# Fitting a minibinder to an McjB C-terminal domain protein

The surface this binder covers runs from a helix-and-loop patch, across a set of strands, to a loop rich in acidic residues, mixing hydrophobic side chains with charges and exposed backbone. It belongs to the target, a microcin J25-processing protein McjB C-terminal domain-containing protein from Sandaracinus amylolyticus.

Target sequence: MRYVALRIELAHRYRSDPLDALLTSLDGSSRRVPATREDVAEAIRLGERVARHWPVGSDTCLFRALARYALLHEAGHAPRFVMGIDEDDVAKGHAWVELAGVPFLEPRSPRFRRTLEHPPRA

Starting 78-residue minibinder: MELKLGGLIIKIDDDGEVEVHFEPPKIDIKLSDKEKEEIAEVILDIIEKKAKKIKLKSKTKEKILKKLEKFVDKIKFP

Predicted structure:
Amino acid sequence: MRYVALRIELAHRYRSDPLDALLTSLDGSSRRVPATREDVAEAIRLGERVARHWPVGSDTCLFRALARYALLHEAGHAPRFVMGIDEDDVAKGHAWVELAGVPFLEPRSPRFRRTLEHPPRA
Amino acid sequence: MELKLGGLIIKIDDDGEVEVHFEPPKIDIKLSDKEKEEIAEVILDIIEKKAKKIKLKSKTKEKILKKLEKFVDKIKFP
């Protein structure tokens, strides 16, 4: 399953590479396996259920967002990785992925002040 | 003066010296210096908006930014 393979690949780099370098590396990947947004969402849902029982990498929203970003990019979409902080408690952060400005597989729209986006907004 | 944003406490004395206090860190990803600066700038913008009665001088802002860059590693992404 491609999602699990991606988590294994990311787990090695996640702690050694800076986030911006890691994301840039994912953009430069030549692997392309076209799939619809719905097919990717289903593969991610299944893969995240598997990862709960076989944890590879990290159990954080950061790692989850990276894996989602990588799979969406490989599938031919244009994902945006977003990191934000809580304006009322700046020690609390969240990371997620967007497609065409819409949060992807988030149970509700994140209400965080954006701090980092990849690719950067112009 | 003292500013609170949840677990982050920023104290600025009469000489413009800055103290930053925060809860123990749990970030598990490496951020580049540029990324830390970008996050710190956003935090400073939040501080300025919440501290409307106090106008920060450029020198004090720089001191706060340097302290915030060290704090960024402590943001929790559960």
């Amino acid at each position: 399953m491609r999602y699990v393979a991606l988590r294994i690949e990311l787990a090695h780099r996640y702690r050694s590479d800076p986030l911006d370098a890691l994301l840039t590396s994912l953009d430069g990947s030549s692997r392309r396996v076209p799939a619809t947004r719905e097919d990717v969402a289903e593969a991610i849902r299944l893969g995240e259920r598997v990862a709960r029982h076989w944890p590879v990498g990290s159990d954080t929203c950061l790692f989850r967002a990276l894996a989602r970003y990588a799979l969406l990019h490989e599938a031919g979409h244009a994902p945006r990785f977003v990191m934000g902080i809580d304006e009322d408690d700046v020690a609390k952060g969240h990371a997620w992925v967007e497609l065409a400005g819409v949060p992807f597989l988030e149970p509700r729209s994140p209400r965080f002040r954006r701090t980092l986006e990849h690719p950067p907004r112009a | 003066m003292e500013l609170k944003l949840g677990g982050l406490i920023i104290k600025i004395d009469d000489d413009g010296e800055v103290e930053v206090h925060f809860e123990p860190p749990k970030i598990d990803i490496k951020l580049s210096d540029k990324e830390k600066e970008e996050i710190a700038e956003v935090i400073l913008d939040i501080i300025e908006k919440k501290a409307k009665k106090i106008k920060l001088k450029s020198k004090t802002k720089e001191k706060i930014l340097k302290k915030l860059e060290k704090f960024v590693d402590k943001i929790k992404f559960p």

The binder's loop around positions 28 to 32 lies against the target's Tyr14, Leu19 and Asp20. Its first helix crosses the target's Ile85, Arg113, Thr115 and Leu116, while its opening strand and C-terminal tail hydrogen-bond to target backbone.

All structures are computed, and every binding verdict is a prediction from a modeled interface, not a measurement. Each step applies script-chosen changes to the current lead, which at first is the starting design.

## The first helix and its neighbors

Step 1 makes K30Y/E35T/I43V/I46K. Binder Lys30 lies against target Asp17 and Pro18 and pairs backbones with Leu19, while Glu35 touches target Leu19, Asp20 and Leu116. The two isoleucines cover target Ile85 and nearby residues. The modelled interaction gets weaker, and the lead stays. No reliable pose emerges, though putting a charged lysine on a hydrophobic patch, close to target Arg113, is a plausible cost.

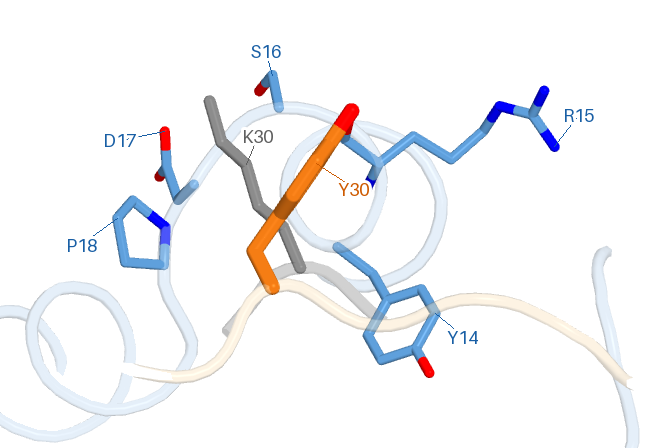
K30Y near target Tyr14, Asp17 and Pro18, with the old side chain gray, the new one orange and target residues blue. Only one of the repeated predictions is pictured each time, with dashes for its possible hydrogen bonds; the text goes by what most predictions agree on, which may be fewer bonds.

Step 2, I39T/I75N, replaces one isoleucine resting on target Thr115 and Leu116 and another on Ile85, Ala91 and Lys92. The prediction is about level, so neither change is kept. Binder Thr39 retains only Thr115, and Asn75 has no steady partner. The contacts don't explain why this loss costs so little.

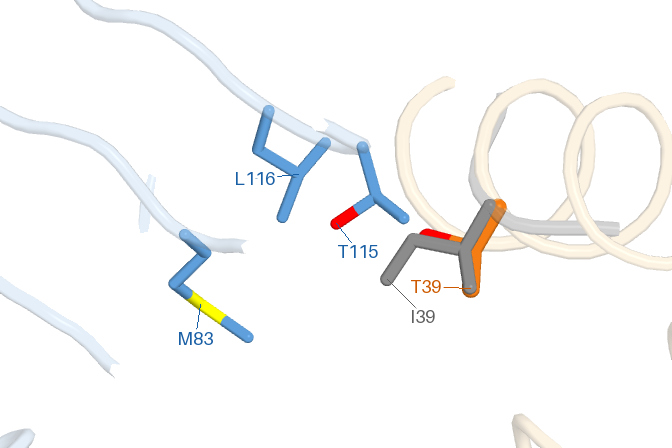
I39T beside target Met83, Thr115 and Leu116.

In step 3, K34E/E35I/E48L/E69K, only binder Glu35 starts with steady contacts, including a hydrogen bond to the backbone of the similarly charged target Asp20. The variant ties with the lead in the prediction and is set aside. Binder Ile35 touches target Asp20 and Leu116 without repulsion, but the new Glu34 brings another negative charge near Asp20, perhaps cancelling any benefit.

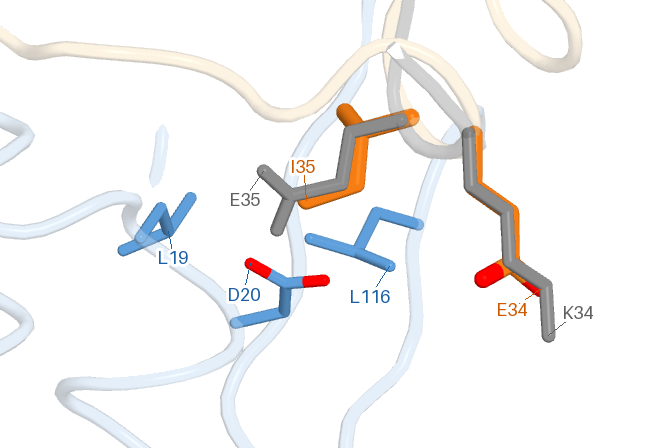
E35I and K34E with target Leu19, Asp20 and Leu116.

Step 4 tries E35R/I43L, changing that same glutamate and the isoleucine on target Ile85 and Val90. Modelled binding is roughly unchanged, and the lead holds. Binder Arg35 forms a salt bridge with target Asp20 and a hydrogen bond to the Thr115 backbone, while Leu43 keeps the old contacts. Binder Ser32 and Leu5 each lose a hydrogen bond, which may offset the new charge pair.

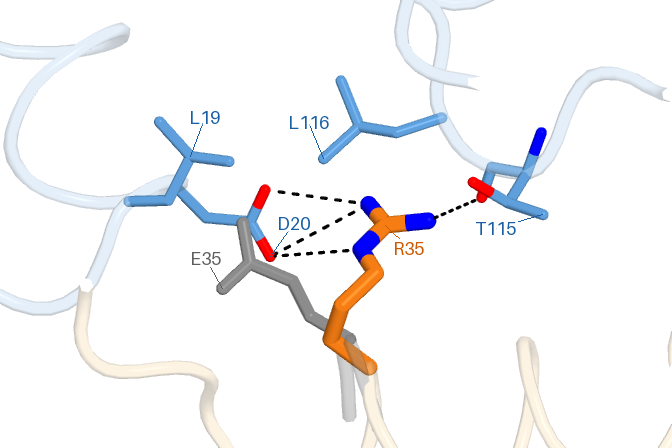
E35R among target Leu19, Asp20, Thr115 and Leu116.

Step 5 is E35Q alone, removing the charge beside target Asp20 while keeping the side chain's shape. It is about equal by the score and is not adopted. The binder's placement is uncertain, so the tie says little about what glutamine does here.

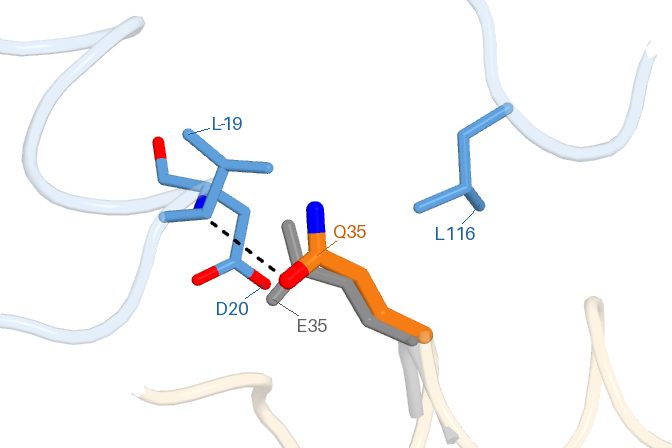
E35Q next to target Leu19, Asp20 and Leu116.

## Around the acidic loop and Arg113

Step 6 brings L5I/D45N. Binder Leu5 rests on target Val90 and hydrogen-bonds to its backbone, and Asp45 forms a salt bridge with target Arg113. The prediction hardly moves, and both changes are dropped. Binder Ile5 now meets target Asp88, and Asn45 only grazes Arg113, suggesting that this bridge is not essential.

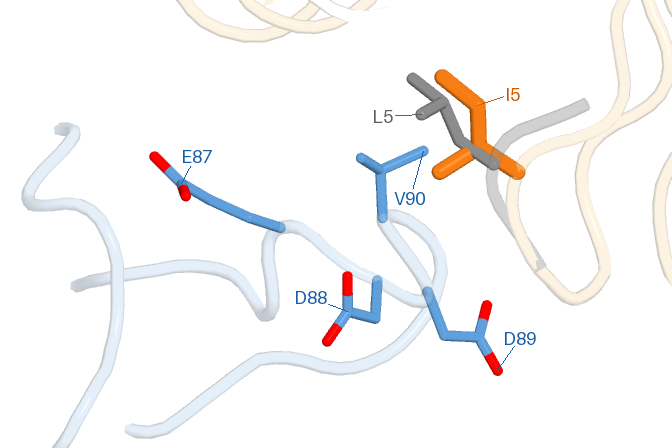
L5I by target Glu87, Asp88, Asp89 and Val90.

Step 7 combines D28K/V42Q/I43M/K76E. Binder Asp28 engages target Tyr14, Arg15 and Ser58; Val42 touches target Arg113 and Thr115; Ile43 covers target Ile85 and Val90; and Lys76 bonds through its backbone to target Ala91 and Gly93. Neither design is clearly ahead in the prediction, so the lead remains. Without a trustworthy pose, this is weak evidence that the changes are tolerated.

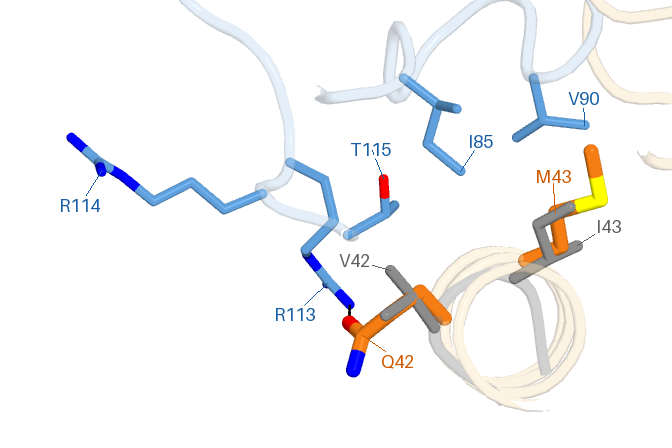
V42Q and I43M near target Ile85, Val90, Arg113 and Thr115.

## The Leu19 patch and the tail

Step 8, I29N/E35Q, changes the binder isoleucine lying on target Tyr14, Leu19 and Leu62, along with the glutamate beside target Asp20. The pair comes out behind in the prediction and is discarded. The model cannot settle on a placement, leaving the cause open.

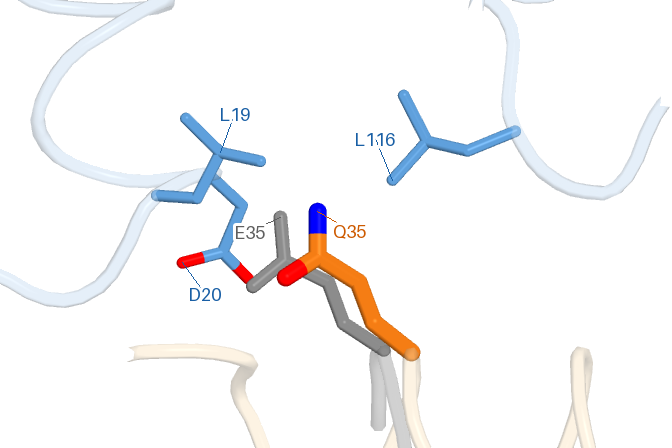
E35Q with target Leu19, Asp20 and Leu116.

Step 9 applies E35K/I39P/I43L/F71Y. The old residues span the interface, from Glu35 and Ile39 on target Leu116 to Ile43 and Phe71 on target Val90. By the score, the variant is inferior, and it goes no further. Its pose is unresolved. Proline is a reasonable suspect because it lacks the backbone NH needed within a helix, but it is not tested alone.

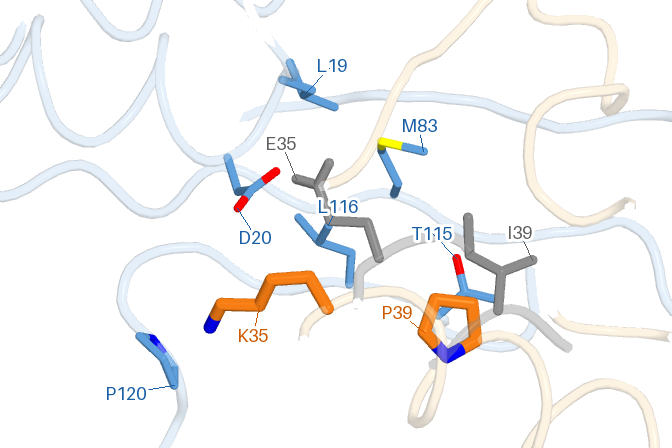
E35K and I39P near target Leu19, Asp20, Thr115 and Leu116.

Step 10 moves to the tail with K76Q/F77Y. Binder Lys76 pairs backbones with target Ala91 and Gly93, and Phe77 nestles against target Cys61, Leu62, Met83, Gly93 and His94. The modelled interaction gets stronger, making this the current lead. Binder Gln76 preserves the backbone bonds, and Tyr77 keeps the ring's partners except Cys61. Elsewhere, binder Asp28 lets go of target Tyr14 and Ser58. These contacts offer no clear reason for the gain, and neither change can claim it alone.

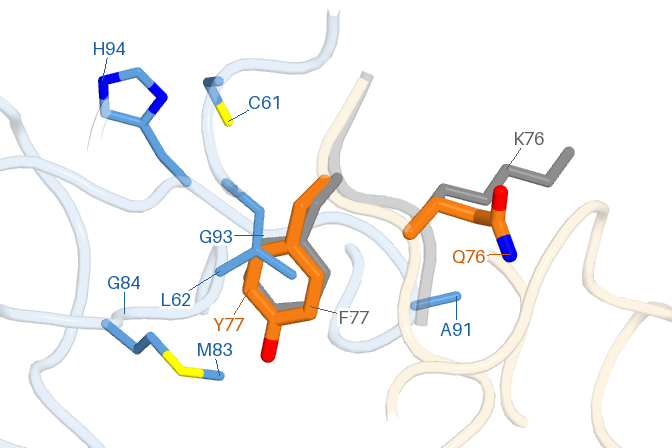
F77Y and K76Q among target Leu62, Met83, Ala91, Gly93 and His94.

Step 11 tests I29N by itself, where the isoleucine now touches target Tyr14 and Leu62. It comes out ahead in the prediction and is carried forward. Binder Asn29 lies against target Tyr14 and hydrogen-bonds to it, while Phe71 regains target Val90 and Ala91. An amide may suit the partly polar tyrosine, although step 8 shows that it does not guarantee a gain in other company.

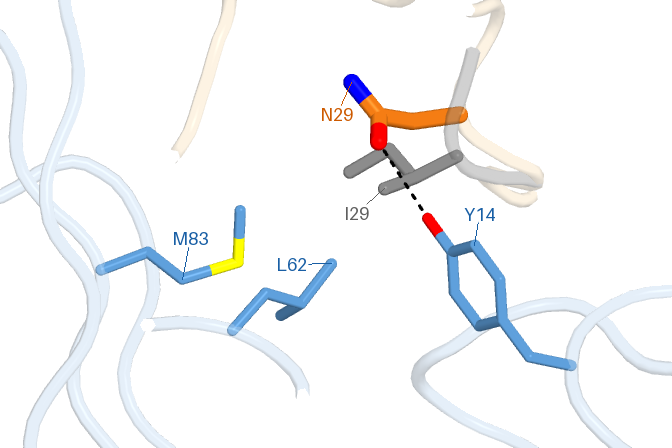
I29N beside target Tyr14, Leu62 and Met83.

Step 12 applies E35Q to this lead, whose Glu35 still touches target Leu19, Asp20 and Leu116. Modelled binding weakens, so glutamate stays. Binder Gln35 keeps those partners and the hydrogen bond to the Asp20 backbone while shedding the repulsion. The contacts don't account for the decline.

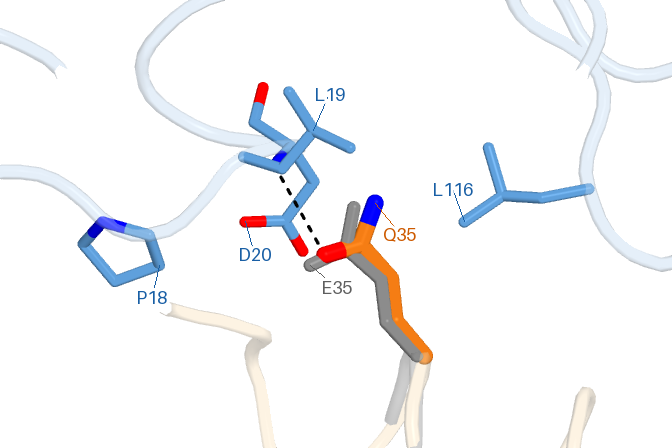
E35Q near target Pro18, Leu19, Asp20 and Leu116.

Step 13 is N29S/K30V/E38D/D45S. Binder Asn29 bonds to target Tyr14, Lys30 runs along target Ser16 to Leu19, Glu38 touches target Leu116, and Asp45 pairs with target Arg113. The set falls behind in the prediction and is dropped. Binder Ser29 merely brushes Tyr14, Val30 loses Ser16, Asp38 has no steady contact, and Ser45 offers Arg113 a hydrogen bond in place of the salt bridge. Every replacement is shorter, so lost reach is a likely shared cause.

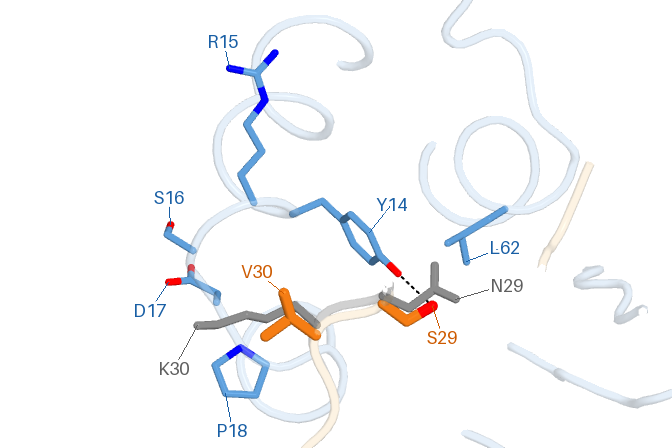
K30V and N29S along target Tyr14, Ser16, Asp17 and Pro18.

## From Arg113 across to Met83

Step 14, D45E, lengthens the binder acid paired with target Arg113. The modelled interaction holds about steady, and aspartate is retained. Binder Glu45 makes the same salt bridge, probably because flexible arginine can accommodate either length.

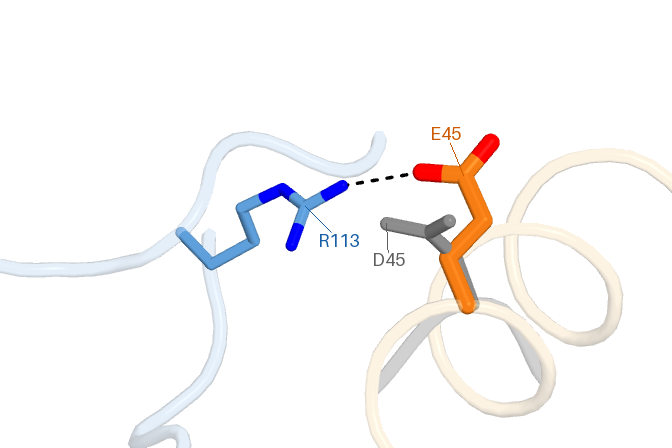
D45E facing target Arg113.

Step 15 introduces V20L/L31F/E35Q/E48L. Binder Leu31 touches target Leu19, Glu35 sits by target Leu19, Asp20 and Leu116, and Val20 and Glu48 have no steady partners. The variant is far superior by the score and becomes the current lead.

Binder Phe31 reaches across target Leu19, Met83 and Leu116, and Gln35 stays on Asp20 and Leu116. Binder Lys30 gains target Tyr14 and Arg15 as Asn29 loses its hydrogen bond, and the new leucines make no lasting target contact. A larger ring filling a hydrophobic patch is the most appealing explanation, since E35Q alone has not helped, but L31F is never isolated.

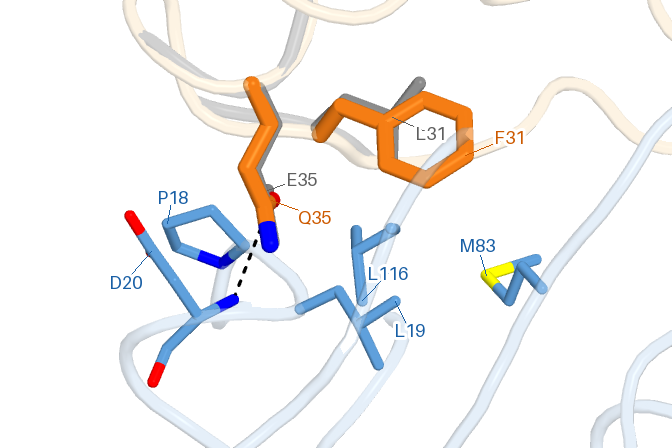
E35Q and L31F against target Leu19, Asp20, Met83 and Leu116.

Step 16 makes F31L/Q35I/Q76K/Y77F. It changes the ring on target Leu19, Met83 and Leu116, the glutamine beside target Asp20, and the tail residues along target Met83, Ala91, Gly93 and His94. The modelled interaction gets much weaker, and the lead is kept. No dependable pose is found. Three of the changes undo parts of earlier gains, which supports those residues as a group without ranking them.

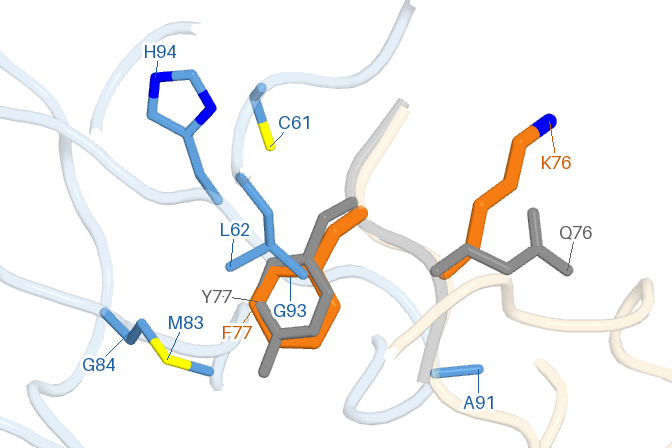
Y77F and Q76K by target Met83, Ala91, Gly93 and His94.

## The margins and the Leu116 edge

Step 17, F22T/I47V, shrinks a binder strand residue and a helix residue, neither in steady contact with the target. The variant lands far behind in the prediction and is rejected. The replacements also stay clear of the target, yet binder Lys30 loses target Asp17 and Pro18. The larger side chains may support the binder's own fold and so position its contact loop.

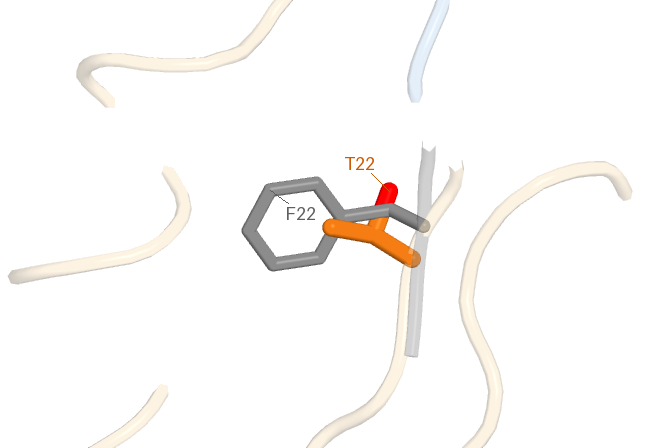
F22T, with no target residue close enough to be drawn.

Step 18 pairs I27A/K74Y. Binder Ile27 only skims target Ser58, and Lys74 has no steady partner. Predicted binding gets stronger, and both changes join the lead. Binder Ala27 makes no lasting contact, Tyr74 lightly touches target Ala91, and Pro24 now rests on Ala91 too, while Lys30 and Ile75 lose some contacts. A small resettling around Ala91 could contribute, but the evidence is thin.

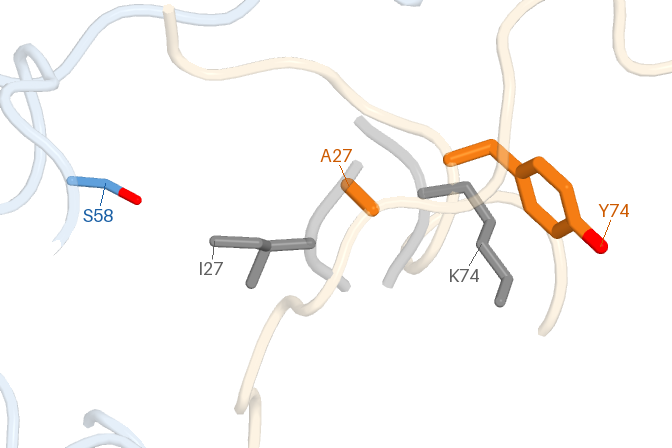
I27A and K74Y, with target Ser58 drawn.

Step 19 tries Q35M/E38Q. Binder Gln35 touches target Asp20 and Leu116, while Glu38 now has no steady contact. The result is about even by the score, so the lead stands. Binder Met35 adds target Leu19, Gln38 touches Leu116 and hydrogen-bonds to the Thr115 backbone, and Ile39 regains Leu116. More contacts do not necessarily bring a better prediction.

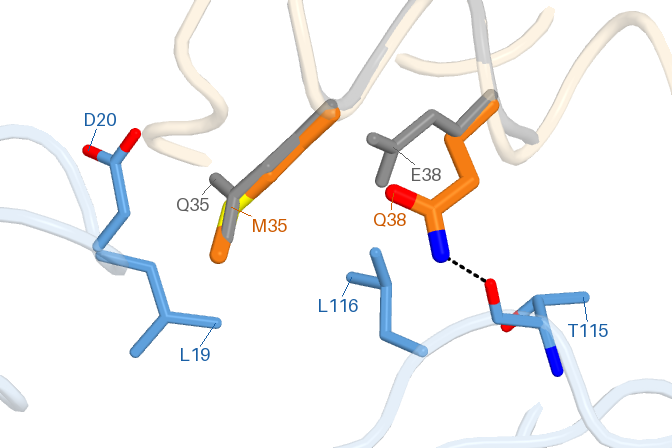
Q35M and E38Q near target Leu19, Asp20, Thr115 and Leu116.

## What this target wants

The best design is the lead from step 18, carrying V20L/I27A/I29N/L31F/E35Q/E48L/K74Y/K76Q/F77Y. It is far ahead of the start in the prediction, and its interface is modelled with confidence.

Final sequence: MELKLGGLIIKIDDDGEVELHFEPPKADNKFSDKQKEEIAEVILDIILKKAKKIKLKSKTKEKILKKLEKFVDYIQYP

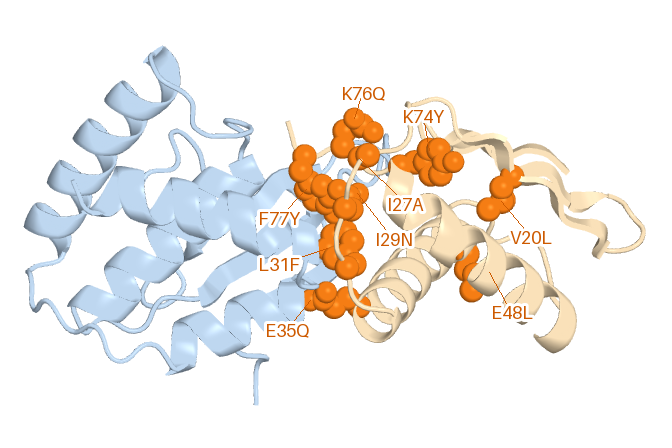
The whole final complex, with the target pale blue, the binder pale orange and side chains that differ from the start as orange spheres.

The predictions favor aromatic rings at binder positions 31 and 77, with Phe31 on target Leu19 and Met83, and Tyr77 on target Met83, Gly93 and His94. Both arrived alongside other changes, so their individual worth is inferred. Hydrophobic residues at binder positions 42, 43, 46, 71 and 75 cover the area around target Ile85, Val90, Ala91 and Thr115.

Backbone hydrogen bonds hold the edges: binder residues 5 to 7 meet the target's acidic loop, Lys30 meets target Leu19, and Gln76 and Pro78 meet target Ala91, Gly93 and Cys61. Asparagine at binder position 29 helps in one isolated test, although its hydrogen bond does not persist.

Charge matching looks less decisive. Either acid at binder position 45 pairs with target Arg113, and no residue at position 35 is consistently favored beside target Asp20. The predictions argue against shortening several contact side chains together and, more tentatively, against proline in the first helix or lysine at binder position 46. They also favor keeping the bulk of binder Phe22 and Ile47, even though neither steadily touches the target.